A nanobody against a JAB domain-containing protein from Bacteroidota

The site posed a problem of mixed chemistry. A helix carrying both acidic and nonpolar side chains lay beside strands where an arginine sat among hydrophobic residues. A binder had to cover the greasy patches while giving nearby charges either a partner or access to water. The target was a JAB domain-containing protein from Bacteroidota, possibly a single domain of it. All structures and binding effects here were computed rather than measured, and the predictions may be mistaken.

Target sequence: MQSIKKVHYKKQAIEMFQSEIEKFEGLESGGVLIGHLEDDVLIIDKASNGGPNAVHEEFYFRADPNYIDMFIDMEIANSDCKLRYIGEWHTHPQIDPTPSDLDLQSLNEISESSGDFCILLIIGAINFQPKFFSKQAISIIKHVKERKFYLLKLNP

Starting nanobody: EVQLVESGGGLVQPGGSLRLSCAASGGTSISDPMGWFRQAPGKEREFVAAIFWSGTTTAYADSVKGRFTISADNSKNTAYLQMNSLKPEDTAVYYCAKLSRFFKDDWGQGTLVTVSS

Structure prediction before any mutation:
């Protein structure tokens, strides 16, 4: 596969990010990303929240695994298998969006399961607004065969 | 390496039934999502049915709902597509796929289904 040149986040995904940032004041939140490819553009059609048993801490987030599994399957099924699980997202409400070692380890584990690529979106800094989204977020694409990370900044 | 072998295709009259099978081998479990797709001459490959988590979630194209049923037998590492009330427009090469949650699916070689009077 050619490298992904651009990531585009659809309205429903952006609304989920905004809703979770507003709901969890100063705590990390996140979920999974569901989407598809159009040539070299990765389209993020939807994002999940973390689910009812997620862990939200100032510097740590873990989604509810049962909720995430069901969300992924339902979105793939509802799209007639056109959409796929492509990665994860979470917030850094207390720090900038620089990935931690734990974030990179998680991304590596997901990419090894995918056998190709996966994306990690990190949204940093307190009081996120959609208009500041691109200045405070980093999209990281991991390609398994190249063992490289590609940093893509979000564009409003 | 994953190998998927379809069987059960053939010629059938409108209103008839066929059952397709897809046997998986090569280091994967049928518990991964499995799907059926089809391609008619001159058309793009289209989704038919999928089964997730050994039957907890299924999906069907609108054109086959109520007529086709997907199932799986984990002990035989095999997925099935029961096709009832067949119509001429169901004529196609039917492909089994092991669906990745990601973008890397594995495909069978296909089995031809012809529905003709």
């Amino acid at each position: 596969m050619q490298s992904i040149k651009k990531v585009h986040y659809k309205k429903q995904a952006i609304e989920m990010f905004q809703s979770e940032i507003e709901k969890f004041e100063g705590l990390e939140s996140g979920g999974v990303l569901i989407g598809h490819l159009e040539d070299d553009v990765l389209i993020i059609d939807k994002a999940s929240n973390g689910g009812p048993n997620a862990v939200h801490e100032e510097f740590y987030f873990r989604a509810d695994p049962n909720y995430i599994d069901m969300f992924i399957d339902m979105e793939i099924a509802n799209s007639d298998c056109k959409l796929r699980y492509i990665g994860e997202w979470h917030t850094h409400p207390q720090i900038d969006p620089t990935p931690s070692d734990l974030d990179l380890q998680s991304l590596n584990e997901i990419s090894e399961s995918s056998g190709d690529f996966c994306i990690l979106l990190i949204i940093g800094a307190i009081n996120f607004q959609p208009k500041f989204f691109s200045k405070q977020a980093i999209s990281i694409i991991k390609h398994v065969k190249e063992r490289k990370f590609y940093l893509l900044k979000l564009n409003p | 390496e994953v190998q998927l072998v379809e069987s059960g295709g053939g010629l059938v009259q409108p209103g008839g039934s066929l059952r397709l099978s897809c046997a998986a081998s090569g280091g994967t479990s049928i518990s991964d999502p499995m799907g059926w797709f089809r391609q008619a001459p001159g058309k793009e490959r289209e989704f038919v049915a999928a089964i997730f988590w050994s039957g907890t979630t299924t999906a069907y194209a609108d054109s086959v709902k109520g007529r086709f049923t997907i199932s799986a037998d984990n002990s035989k590492n095999t997925a099935y597509l029961q096709m009832n009330s067949l119509k001429p427009e169901d004529t196609a090469v039917y492909y089994c796929a092991k669906l990745s949650r990601f973008f890397k699916d594995d495909w069978g070689q296909g089995t031809l289904v012809t529905v003709s009077s």

Numbering is sequential along each chain, with no antibody scheme applied. In the starting model, the binder's CDR3, from L99 to D105, ran along the target strand bearing R84, Y85 and I86. The binder's CDR2 residues F52 and A59 faced the target helix at D73, I76 and A77, and its framework residue F47 rested on the target loop at D80 and C81. Each step mutated the incumbent, the best design up to then, and was compared with it.

The first step, F103E in CDR3, sent computed binding sharply down. The phenylalanine had lain against target H36, L37, L42, R84, I86 and F117, and with glutamate the nanobody could not be placed reliably. Although a carboxylate might pair with target R84, the patch was mostly nonpolar, and burying a charge there in place of a ring was probably too costly.

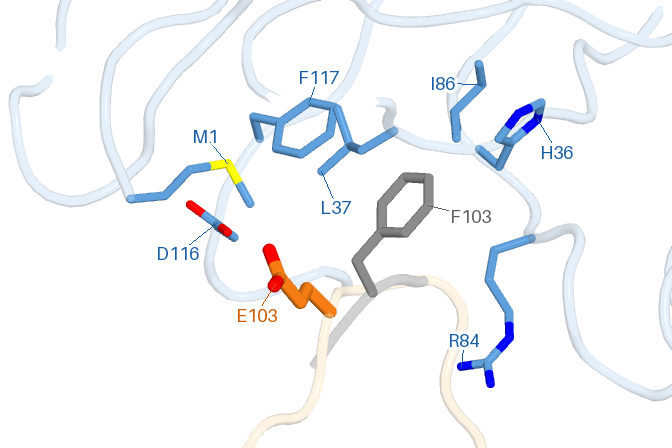
F103E laid onto the earlier pose near target H36, L37, R84, I86 and F117, with the old side chain gray, the new one orange and target residues blue. Each close-up shows one of several predicted models, with close polar atoms joined by dashes; only those that persist from model to model count as bonds in the text.

With R101Q, also in CDR3, predicted affinity decreased. The arginine had formed salt bridges with target D69 and D73, hydrogen-bonded to the D69 backbone, and leaned on D69, I72 and I76. Glutamine kept the main-chain hydrogen bond to target Y85 and lay against that residue, but lost the helix contacts. A shorter, neutral side chain apparently could not serve the acidic helix.

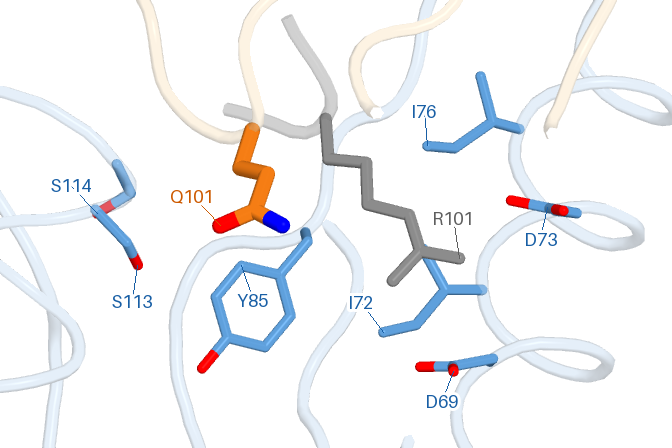
R101Q with target D69, I72, D73, I76 and Y85.

F52Y in CDR2 brought a large decrease in predicted affinity. The phenylalanine had covered target D73, I76 and A77, whereas the tyrosine variant gave no dependable model of the complex. Only a hydroxyl had been added, which suggested that the spot lacked room or a partner for a polar group.

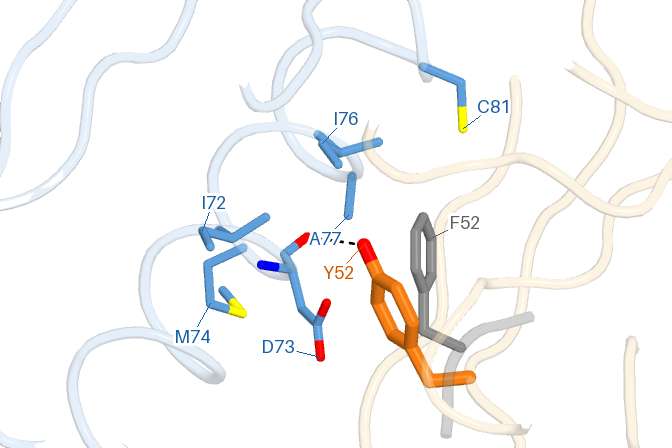
F52Y beside target D73, I76 and A77.

Computed binding went down with F52I. Isoleucine still reached target D73 and A77 but no longer I76, and a new contact between binder K104 and target G115 did not make up the difference. The side chain remained nonpolar, but its smaller, beta-branched shape seemed to cover the helix less well.

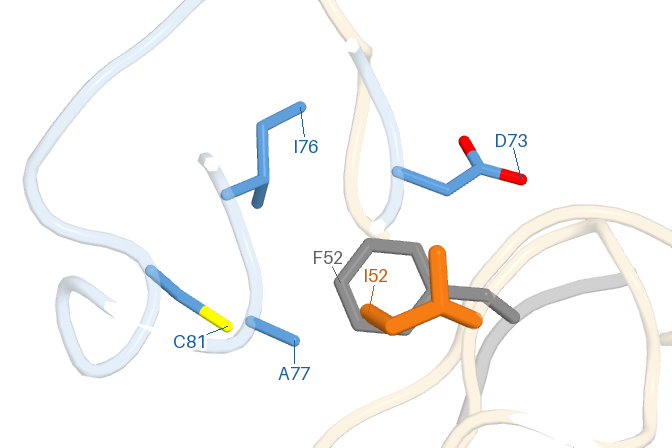
F52I facing target D73, I76 and A77.

Next came F52T, and computed binding went steeply down. The ring's contacts with target D73, I76 and A77 gave way to an uncertain binding mode. Threonine is small and polar, and its result, taken with tyrosine's, hinted that hydroxyl groups were unwelcome here.

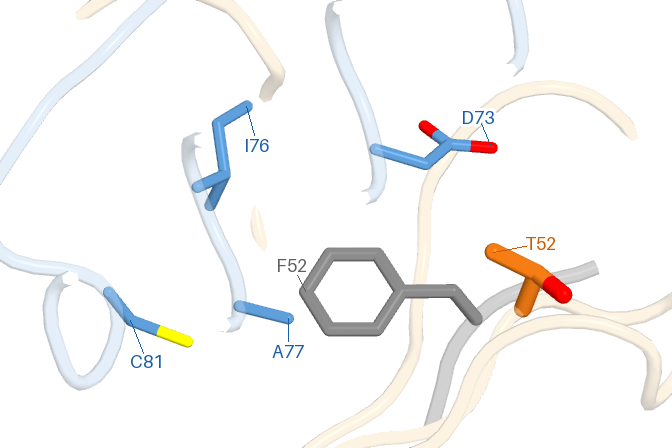
F52T with target D73, I76, A77 and C81.

For W53L+L99I+R101Q+F103Y, predicted affinity decreased greatly. Binder W53 had made no lasting contact, but L99 had touched target C81, R101 had bridged to the acidic helix, and F103 had covered the patch around target I86 and F117. The variant had no trustworthy placement. R101Q had already been harmful alone, though less so, and the remaining loss could not be assigned to any one mutation.

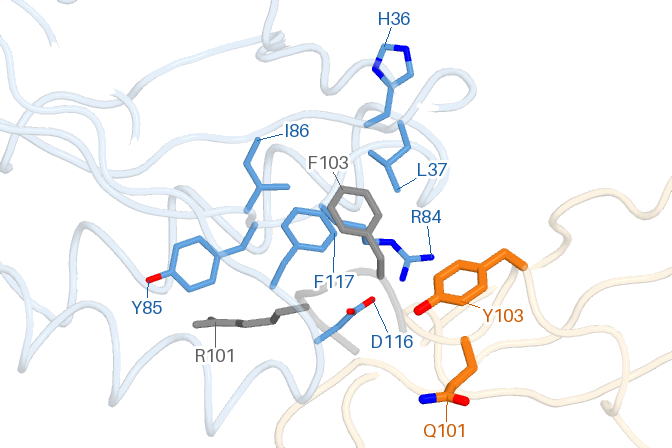
F103Y and R101Q laid onto the earlier pose, near target H36, R84, Y85, I86 and F117.

D105Q in CDR3 lowered predicted affinity. The aspartate had formed a salt bridge with target R84, while glutamine found no stable partner. The nanobody also shifted, losing the backbone hydrogen bond from binder S100 to target R84 and the contacts of binder F52 with target I76 and binder F102 with target I110. The charge pair may therefore have helped hold the wider interface in register.

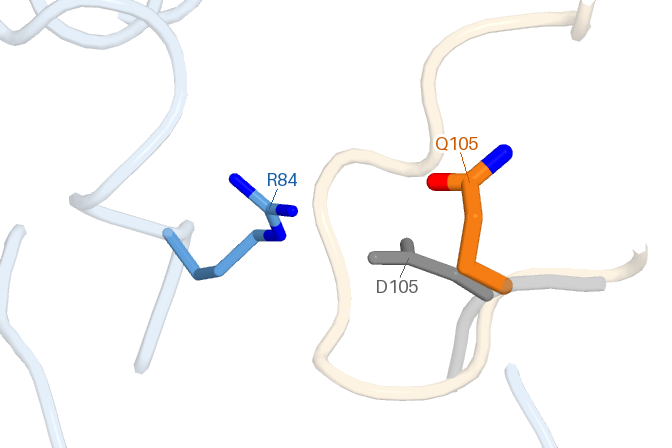
D105Q next to target R84.

At the neighbouring position, K104L made computed binding go down. Lysine had only grazed target S114 and G115. Leucine settled against G115, but binder R101 lost its hydrogen bond to the target D69 backbone. A glycine offers little surface to bury, so this edge may have suited a flexible, water-friendly side chain better.

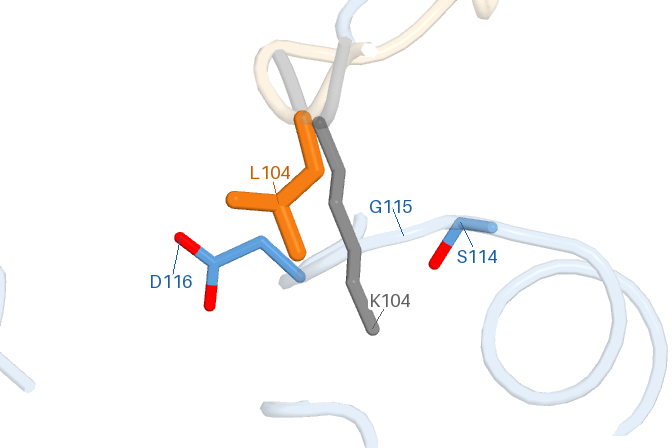
K104L near target S114, G115 and D116.

Predicted affinity was essentially unchanged by K104R. Arginine brushed target S114, much as lysine had brushed S114 and G115, consistent with an exposed position that accepted either long cation. The starting design remained the incumbent, with none of the mutations so far retained.

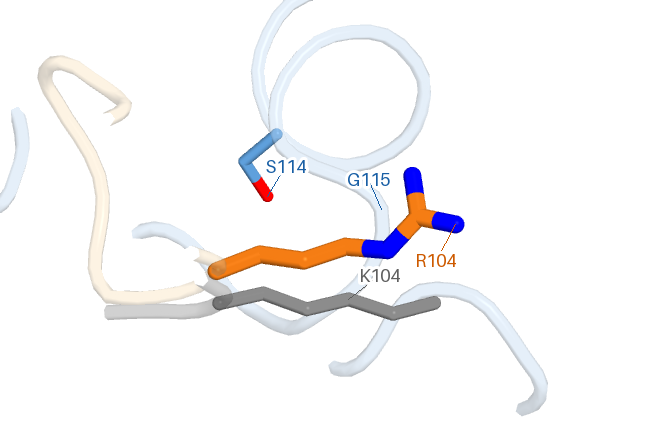
K104R beside target S114 and G115.

P33F in CDR1 increased predicted affinity. Proline had made no persistent contact, whereas phenylalanine reached target I76 and C81, where the helix gave way to a loop. The ring probably covered nonpolar surface that had been left open. This variant became the incumbent.

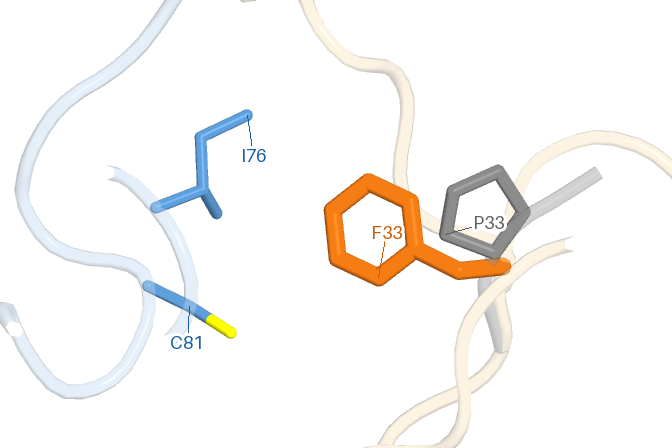
P33F with target I76 and C81.

On that background, computed binding went up with F52L. Binder F52 had been touching target D73 and I76, and leucine touched only D73, but binder F33 now extended to target D73 and A77. Binder R101 gained contact with target Y85 while losing its hydrogen bond to the D69 backbone and its packing against D69 and I76. Plausibly, a smaller nonpolar neighbour let the F33 ring lie better on the helix. Isoleucine had been tried only beside P33, so leucine's advantage over it could have reflected shape, context or both. F52L joined P33F in the incumbent.

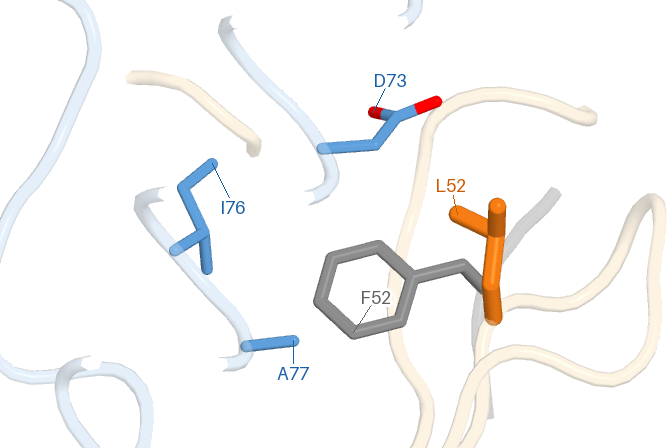
F52L facing target D73, I76 and A77.

I30S in CDR1 left computed binding about level. Neither isoleucine nor serine engaged the target in any sustained way, so the change in polarity had little to act on. The incumbent kept I30.

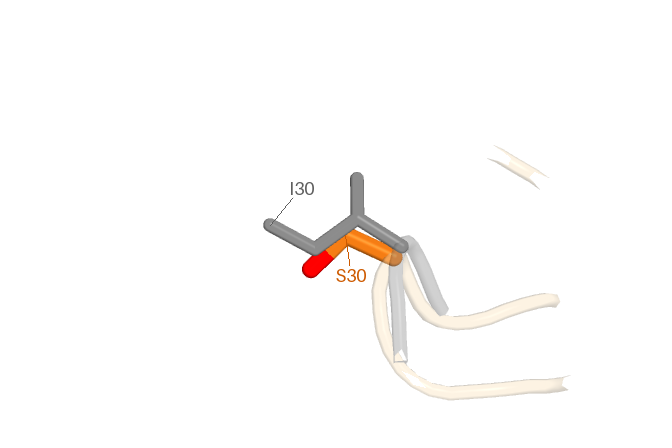
I30S, with no target residue close enough to be drawn.

Under F33R, predicted affinity decreased sharply. The ring had spanned target D73, I76 and A77. Arginine instead formed a salt bridge with D73, and binder R101 lost its own bridge to that residue. New contacts from binder L52, W53 and F102, to target A77, D73 and S113 respectively, did not compensate. The mutation appeared to give up nonpolar cover merely to compete for an aspartate that already had a partner.

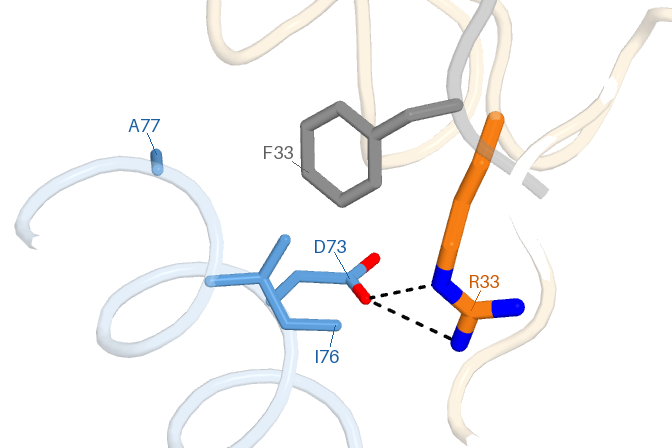
F33R with target D73, I76 and A77.

Computed binding went far down when L99D was introduced in CDR3. Leucine had rested against target C81, and with aspartate no convincing complex emerged. As with F103E, a carboxylate in place of a hydrophobic contact probably paid heavily for shedding water, even with target R84 nearby.

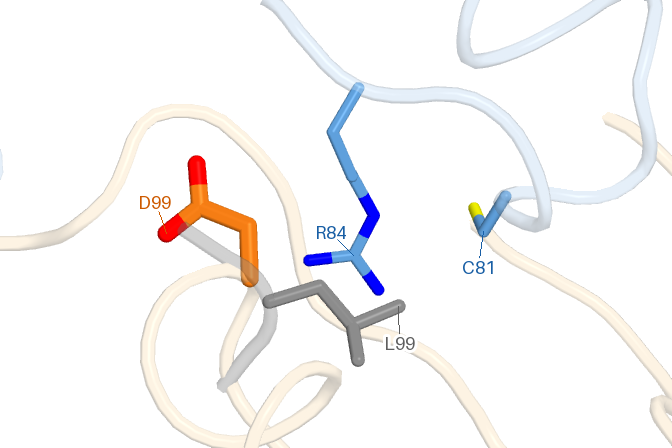
L99D laid onto the earlier pose, near target C81 and R84.

T57L in CDR2 made no appreciable difference to predicted affinity. Threonine had skimmed target M74 and A77, and leucine lay more fully against D73, M74 and A77. The added contact did not translate into a computed gain, and the mutation was not kept at this step.

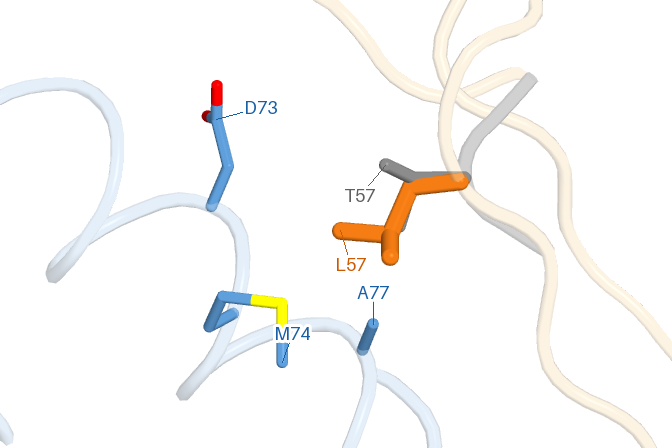
T57L alongside target D73, M74 and A77.

A large decrease in predicted affinity followed S100I in CDR3. The backbone hydrogen bond to target R84 survived. Binder R101 moved off target Y85 and onto D69 and I76, and binder F102 picked up target S113. These contacts did not explain so large a loss, though a bulky, beta-branched residue may have strained the loop where serine fitted easily.

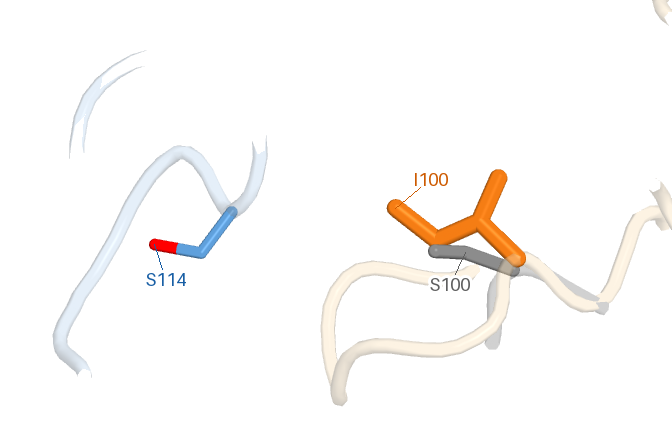
S100I with target S114.

With T28I+S54G+T56G+T57L, computed binding went up, and the variant became the incumbent. Binder L57 again covered target D73, M74 and A77, where threonine had only skimmed the surface. Position 28 in CDR1 and positions 54 and 56 in CDR2 made no consistent contact before or after. Since T57L alone had been neutral, the gain belonged to the combination. The glycines might have let CDR2 bend more comfortably, but no variant tested that separately.

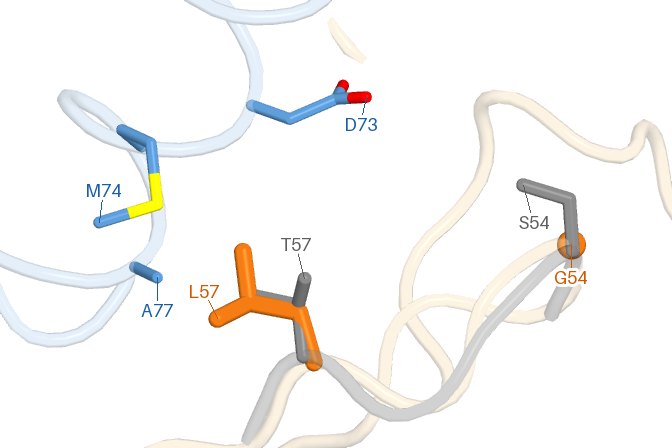
T57L and S54G, with target D73, M74 and A77.

That design was the best overall, carrying T28I+P33F+F52L+S54G+T56G+T57L. Its predicted affinity was far above that of the start, and its interface was modelled with confidence.

Final nanobody: EVQLVESGGGLVQPGGSLRLSCAASGGISISDFMGWFRQAPGKEREFVAAILWGGGLTAYADSVKGRFTISADNSKNTAYLQMNSLKPEDTAVYYCAKLSRFFKDDWGQGTLVTVSS

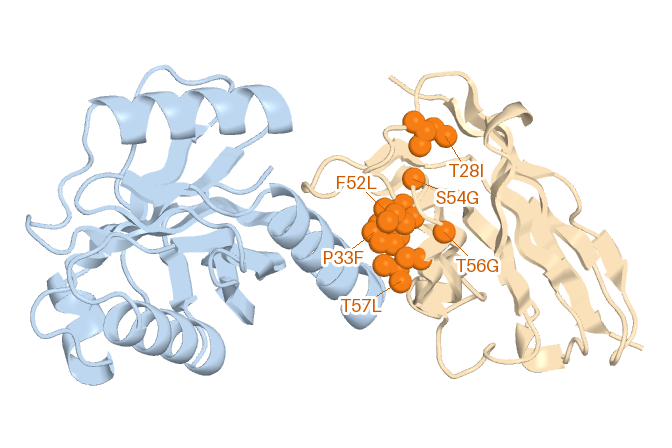
The whole final complex, with the target pale blue, the binder pale orange and the side chains that differ from the start as orange spheres.

For this target, the predictions favored keeping the original CDR3. Binder F103 supplied an aromatic ring for target H36, R84, I86 and F117, and L99 a hydrophobic contact for target C81. Binder R101 provided a long cation for target D69 and D73, and D105 an anion for target R84. Backbone hydrogen bonds from binder residues 100 to 102 tied the loop to target R84 and Y85, with a small serine preferred at 100 and lysine or arginine at 104.

On the target helix and the loop after it, the predictions favored nonpolar cover: phenylalanine at binder position 33 over target I76, A77 and C81, with leucine beside it at 52. Leucine at 57 came with a gain only in company with T28I+S54G+T56G. Binder F47, A59 and F102 also lay in the interface but were never varied. The models disfavored charges at binder positions 33, 99 and 103, hydroxyl-bearing residues at 52, isoleucine at 100, leucine at 104, and neutralizing R101 or D105. A new contact or salt bridge was not in itself enough to raise predicted affinity, particularly when it displaced one already in place.